User: The target is bacterial Immunity protein 74.

Target sequence: MKITGTSSYILIEVDNKVVKVQGELLVNGFAAYTDTMKNWEPPHEKEVIDSAMKQKIIQEALDYTKDFQFKIEFV

Starting minibinder: QFPNLDLREIMKVRDKDGNLAKIYVYYDKKLKLYYIEVVDIDKDDNPLGGEYITESEYEELLKKVDVLEFELIKN

The predicted pose of the binder on its target:
């Protein structure tokens, strides 16, 4: 898993697919708006992220970052 | 070196004048301060200097720059 971002979104890479999650960069982490997780980024943009896949991505991101000092809060 | 400093993230930023820089963001748990080291991307990554700033000062910095990319650092 790889996580990068900008002031306004993060990119979460899962198994060679990427989801863009809108949010807000904070001094101690990132607040990610989970209702923006709808489709994978190109070339997989025709694949919808259903609620089961969304929860899987969230849990994997939380597990991946549990020991980081940077905190992702999914809201 | 600074044994209490933990590198949190590396940011590529653009200021209001369009200048690019790479910022290494550390946190000192003992002092509860951020250590910010700025590197000039355009001049072969020459260091421009580092300084301790408060959380409020770091928050203001994030408002003044456009964060084009940040990378999380795994401990």

All structures and binding outcomes here are computed predictions, with nothing measured. How does Val67→Gln in the binder fare?

Expert: Val67→Gln ranks far worse, so the start remains the working design. In the binder's fifth strand, Val67 rests against target Thr6, Ser7 and Leu25 and pairs backbones with Ser7. The mutant cannot be placed reliably, perhaps because a longer, polar side chain suits the Leu25 surface poorly.

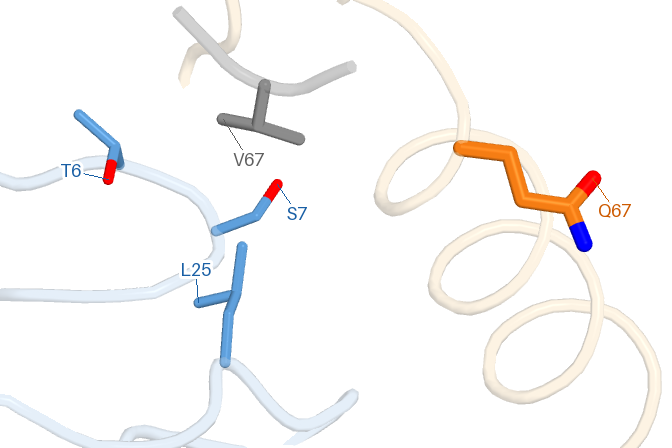
Val67→Gln on the earlier pose, with the old side chain gray, the new one orange, and target Thr6, Ser7 and Leu25 blue. Here and below, any dashes link polar atoms that lie close in one sampled model; the text goes by what most predictions agree on, which may be fewer bonds.

User: What about Pro3→Asn?

Expert: Pro3→Asn ranks about the same and is not kept. Neither residue makes lasting contact with the target from this loop.

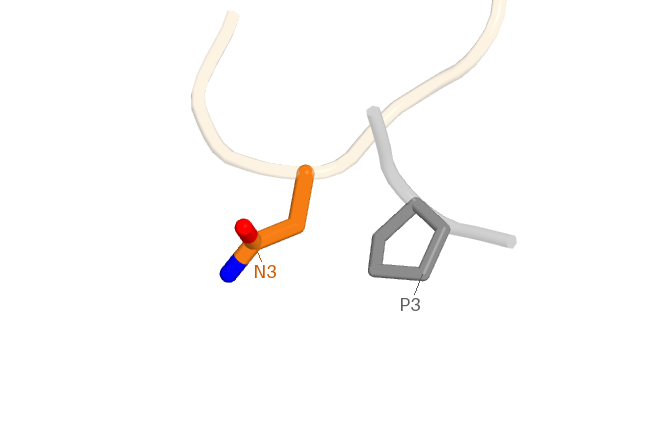
Pro3→Asn, with no target residue nearby.

User: And Leu7→Val?

Expert: Leu7→Val ranks better and enters the working design. Leucine has no consistent partner from this loop, whereas valine meets target Phe68, suggesting that the shorter hydrophobic side chain fits better beside that ring. Meanwhile, binder Val67 loses its contacts with target Thr6 and Ser7, including the backbone hydrogen bond.

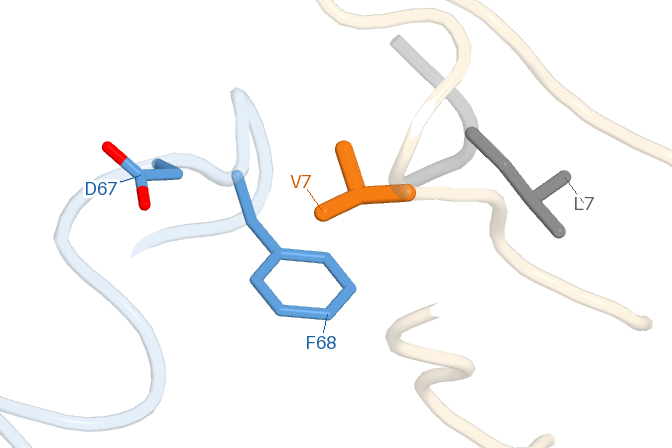
Leu7→Val beside target Asp67 and Phe68, with the old binder overlaid on the new pose.

User: How do Tyr34→Ile, Leu62→Tyr and Phe70→Glu do together?

Expert: They rank far worse and are dropped. Beforehand, binder Tyr34 in the third strand touches target Gln69, and Leu62 in the helix touches target Val27. Binder Phe70, in the fifth strand, nestles among target Thr4, Gly5, Thr6, Ile10, Leu25 and Phe70, pairing backbones with Gly5. The mutant has no dependable pose. Burying a charge in that largely nonpolar pocket is a plausible cause, though no mutation is isolated.

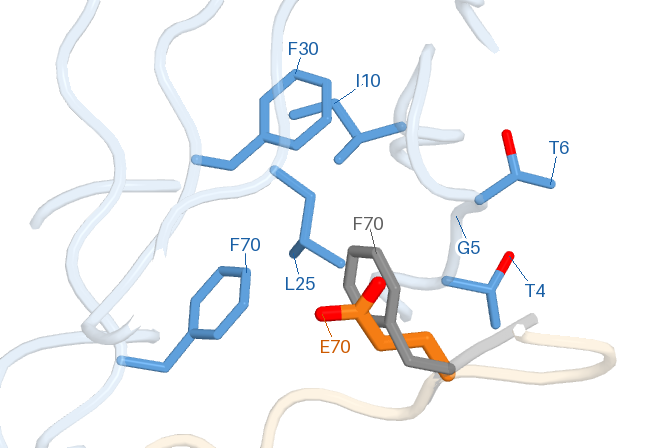
Phe70→Glu on the earlier pose, among target residues including Ile10, Leu25, Phe30 and Phe70.

User: What about Arg8→Val, Phe70→Thr and Glu71→Gln?

Expert: This mutant ranks far worse, leaving the working design unchanged. Binder Arg8, in the first strand, has no regular target partner, while Glu71 lies against target Thr4. No clear arrangement emerges afterwards. Threonine may be too small to fill the phenylalanine's pocket, but the other mutations could contribute.

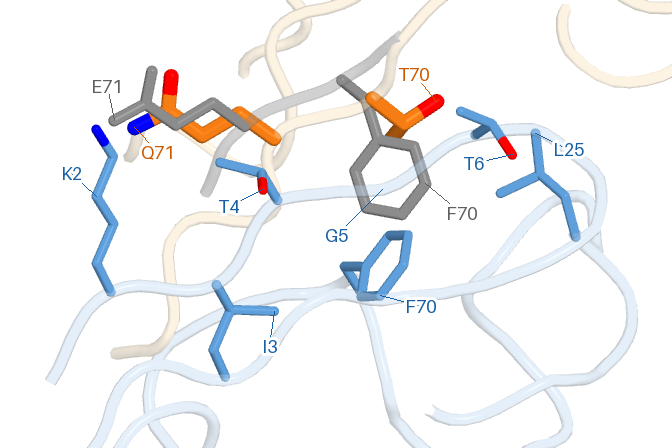
Phe70→Thr and Glu71→Gln on the earlier pose, near target residues including Thr4, Gly5, Leu25 and Phe70.

User: What does Ile73→Val do?

Expert: The ranking is essentially level, and Ile73 stays. Either loop side chain only grazes target Phe68. Binder Lys74 gains a hydrogen bond to the target's Tyr64 backbone, without evident benefit.

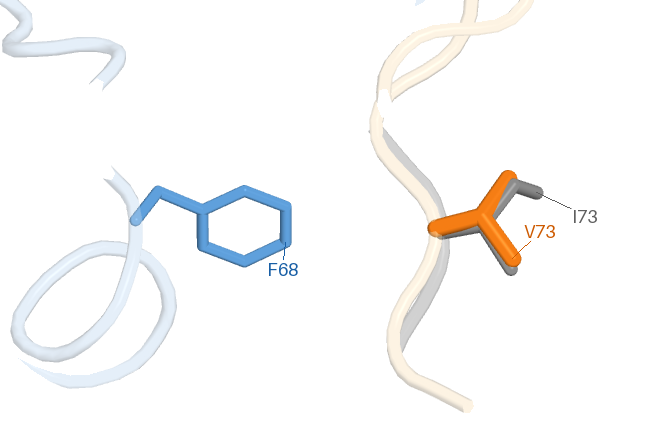
Ile73→Val beside target Phe68.

User: And Arg8→Glu, Asn19→Leu and Phe70→Trp?

Expert: Together they rank far worse and are set aside. Of the original binder residues, only Phe70 steadily engages the target, and the mutant's placement is uncertain. Tryptophan might be too bulky for the pocket, although its effect cannot be separated from the others.

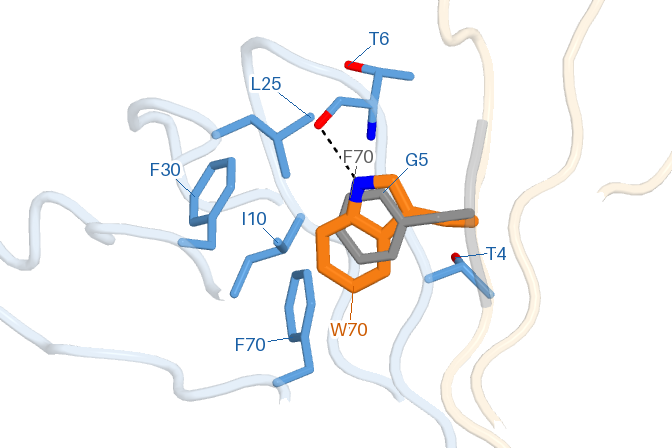
Phe70→Trp among target residues including Ile10, Leu25, Phe30 and Phe70.

User: How about Glu9→Phe, Tyr34→His and Ile73→Trp?

Expert: The combination ranks far worse and is discarded. Binder Glu9 contacts target Phe70 in the working design, while Tyr34 meets target Gln69 and Ile73 brushes target Phe68. Larger rings could crowd this target loop, but without a trustworthy mutant pose the cause stays open.

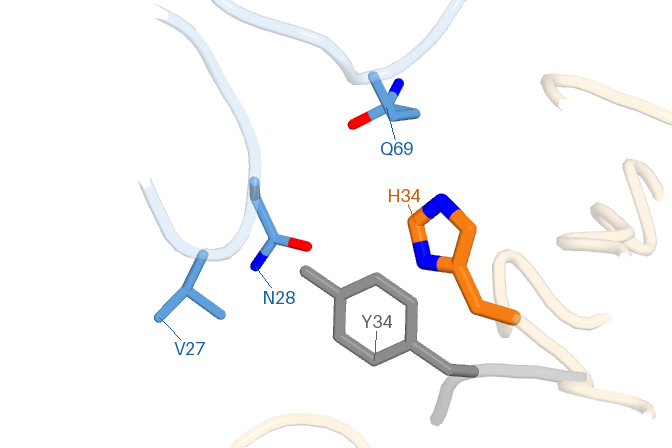
Tyr34→His near target Val27, Asn28 and Gln69.

User: What happens with Arg8→Glu, Glu9→Leu and Gly50→Glu?

Expert: This mutant ranks better and becomes the working design. Unlike arginine, Glu8 lies against target Phe68 and Gln69 and hydrogen-bonds to the backbone of Gln69 and Phe70, a natural role for a carboxylate. Leu9 keeps the contact with target Phe70, now offering a nonpolar surface. Position 50, in the fourth strand, stays off the interface.

Elsewhere, binder Val67 pairs with target Ser7 again, and Lys74 bonds to the target's Tyr64 backbone. Binder Val7, Tyr27 and Tyr58 lose touch with target Phe68, Gln69 and Val27, respectively. The first-strand changes plausibly explain the gain, but neither can be credited alone.

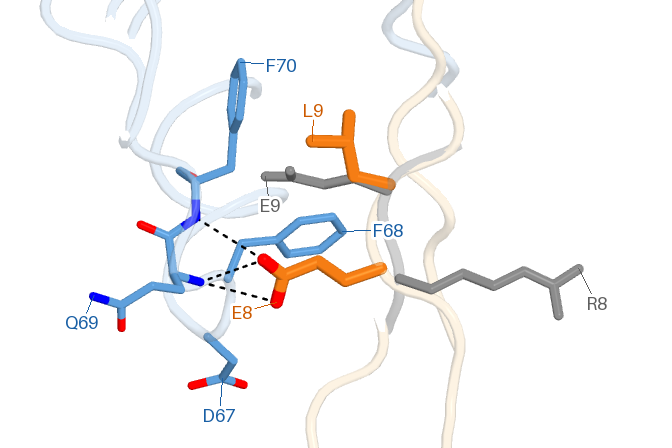
Arg8→Glu and Glu9→Leu beside target Asp67, Phe68, Gln69 and Phe70.

User: What does Ile73→Val do in this background?

Expert: It again ranks about the same and is left out. Both residues merely skim target Phe68, though binder Tyr27 regains contact with target Gln69.

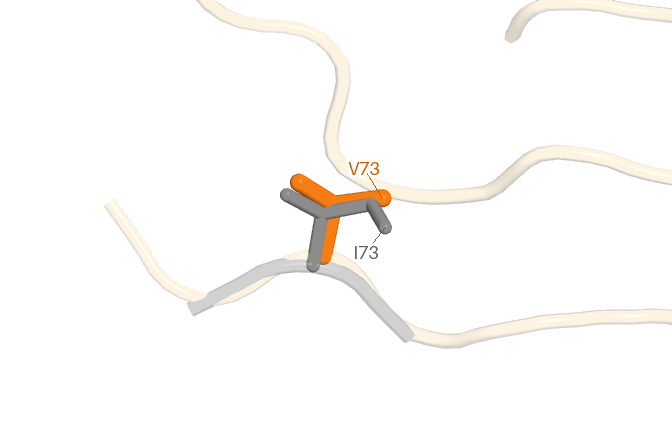
Ile73→Val, with no target residue close enough to show.

User: And Glu71→Tyr?

Expert: Glu71→Tyr leaves the ranking about even, so glutamate remains. Both lean on target Thr4. Binder Tyr27 reaches target Gln69, and binder Lys29 and Tyr34 gain hydrogen bonds to the target's Asp67 backbone and Asn28, respectively. Binder Val67 loses its hold on target Ser7, possibly offsetting those gains.

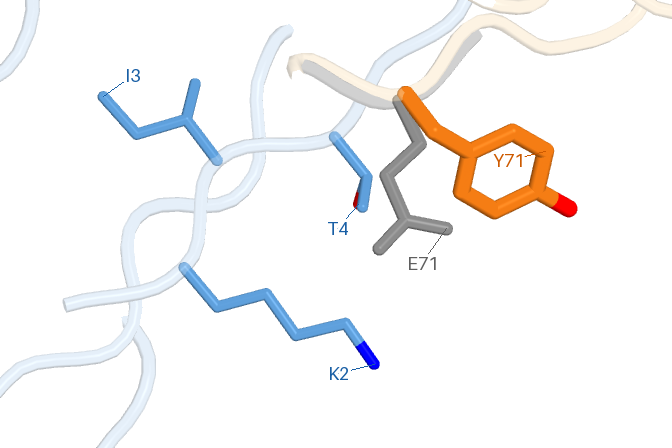
Glu71→Tyr beside target Lys2, Ile3 and Thr4.

User: How do Glu8→Asp, Glu71→Leu and Lys74→Glu fare?

Expert: They rank far worse, and none is kept. The shorter Asp8 loses the hydrogen bonds to the target's Gln69 and Phe70 backbone and hardly reaches Phe68. In the binder's terminal loop, Glu74 still touches target Tyr64 but loses lysine's hydrogen bond and its contact with target Phe68. Leu71 adds target Lys2 to its Thr4 contact. The losses probably outweigh that addition, though their shares are unclear.

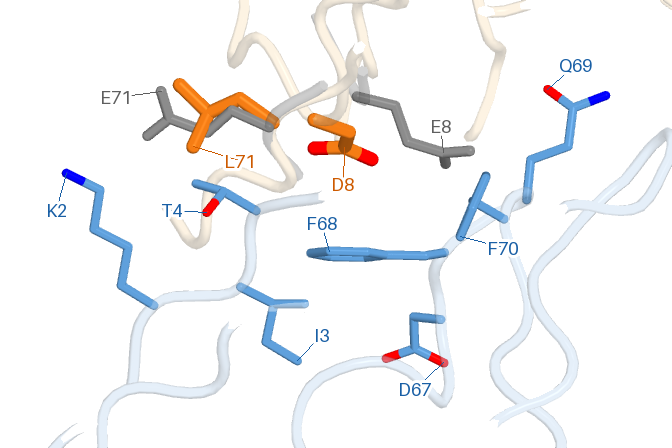
Glu8→Asp and Glu71→Leu with target residues including Lys2, Thr4, Phe68 and Gln69.

User: What about Lys74→Tyr?

Expert: Lys74→Tyr ranks worse, so lysine stays. Tyrosine preserves the packing against target Tyr64 and Phe68 but lacks the hydrogen bond to the Tyr64 backbone, suggesting that lysine's flexible, amine-tipped chain is useful here.

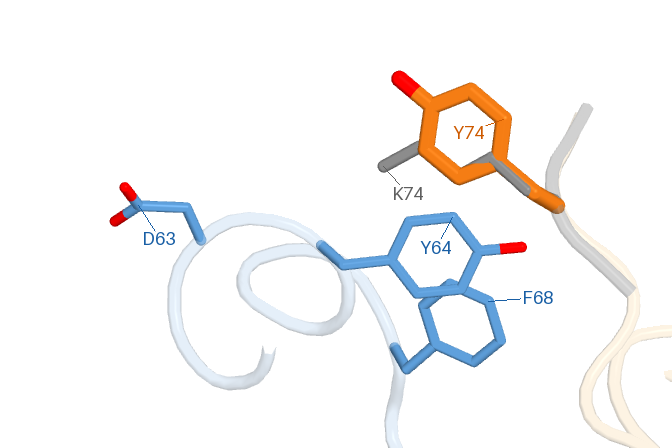
Lys74→Tyr near target Asp63, Tyr64 and Phe68.

User: And Leu68→Glu?

Expert: With Leu68→Glu the ranking hardly moves, and the working design stands. Either fifth-strand residue makes only glancing contact with target Gly5 and Thr6, which may be why a charge is tolerated.

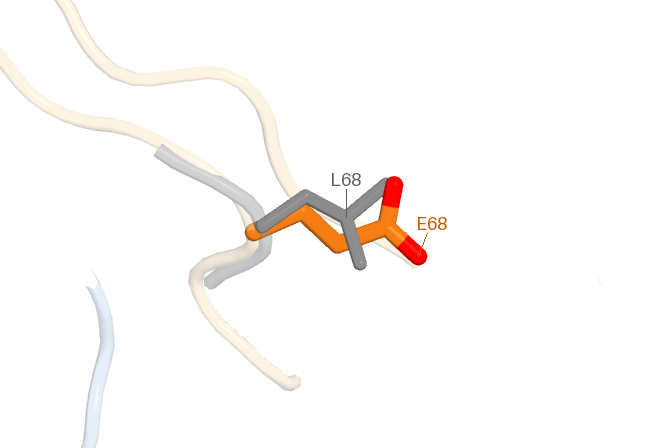
Leu68→Glu, with no target residue close enough to show.

User: How does Lys74→Leu do?

Expert: It ranks far worse and is rejected. Leucine still touches target Tyr64 but loses both the hydrogen bond and the Phe68 contact, and binder Glu8 stops packing against target Gln69. Since tyrosine retains the Phe68 contact and suffers less, both reach and hydrogen bonding appear to matter.

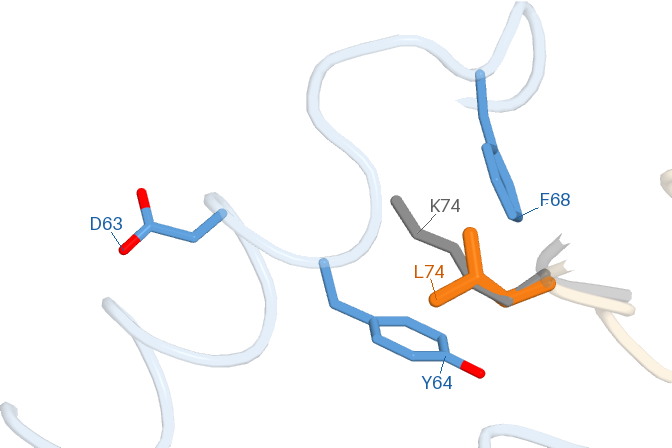
Lys74→Leu near target Asp63, Tyr64 and Phe68.

User: What about Leu9→Ile?

Expert: Leu9→Ile ranks roughly level and is not adopted. Both hydrophobic side chains sit against target Phe70 and seem interchangeable there. Added contacts from binder Tyr27 to target Gln69, and from binder Val67 to target Thr6 and Ser7, bring no clear advantage.

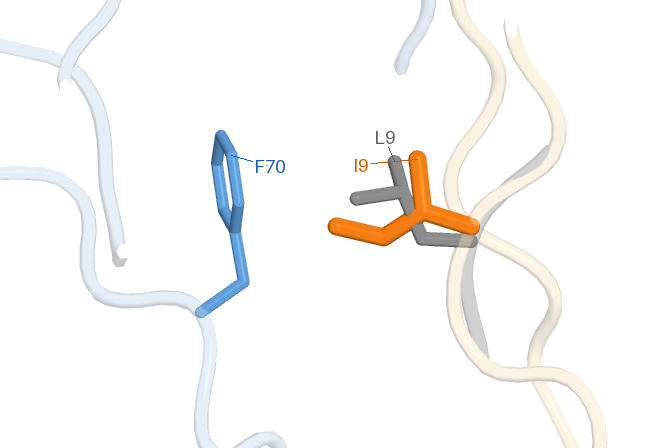
Leu9→Ile beside target Phe70.

User: And Asp42→Lys?

Expert: Asp42→Lys ranks better and joins the working design. Neither loop residue holds a target contact. Binder Tyr27 and Tyr58 regain target Gln69 and Val27, respectively, while binder Val67 parts from target Ser7. The contacts do not explain why this charge reversal helps.

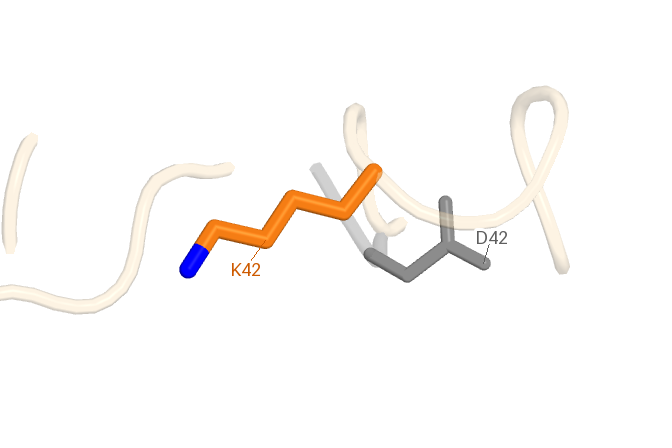
Asp42→Lys, with the old binder overlaid on the new pose and no target residue nearby.

User: Which design is best overall?

Expert: The one carrying Leu7→Val, Arg8→Glu, Glu9→Leu, Asp42→Lys and Gly50→Glu. It ranks far better than the start, and its interface is predicted with confidence.

Final sequence: QFPNLDVELIMKVRDKDGNLAKIYVYYDKKLKLYYIEVVDIKKDDNPLGEEYITESEYEELLKKVDVLEFELIKN

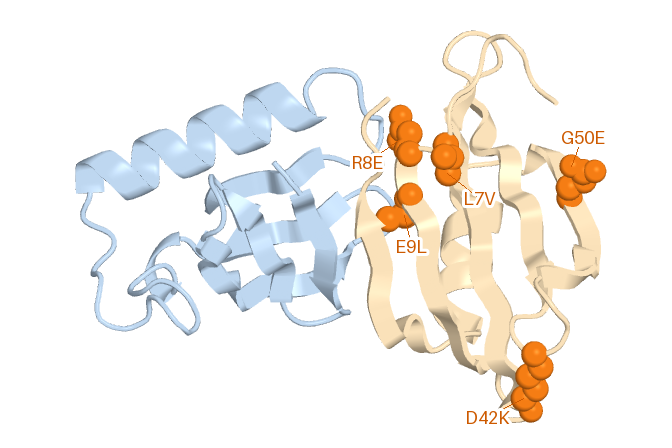
The final complex, with the target pale blue, the binder pale orange and side chains that differ from the start as orange spheres.

User: What does this target want from a binder?

Expert: The predictions favor a strand running alongside the target's own, with binder Phe70 and Leu72 pairing backbones with target Gly5 and Ile3. Phenylalanine fills the pocket around target Ile10, Leu25, Phe30 and Phe70, and a compact, nonpolar Val67 on the binder also covers Leu25.

Around the target's Phe68 to Phe70 loop, they favor glutamate at binder position 8, long enough to reach the backbone, and leucine or isoleucine at 9. Binder Lys74 both packs against target Phe68 and bonds to the Tyr64 backbone. In support, binder Tyr27 and Tyr34 meet target Gln69, Lys29 bonds to the target's Asp67 backbone, and the binder's helix covers target Val27 with Tyr58, Glu59 and Leu62.

The predictions disfavor glutamine at binder position 67 and tyrosine or leucine at 74. Every mutant replacing binder Phe70 also ranks far worse, though each carries other mutations. Binder positions 3, 68, 71 and 73 tolerate the single substitutions tried.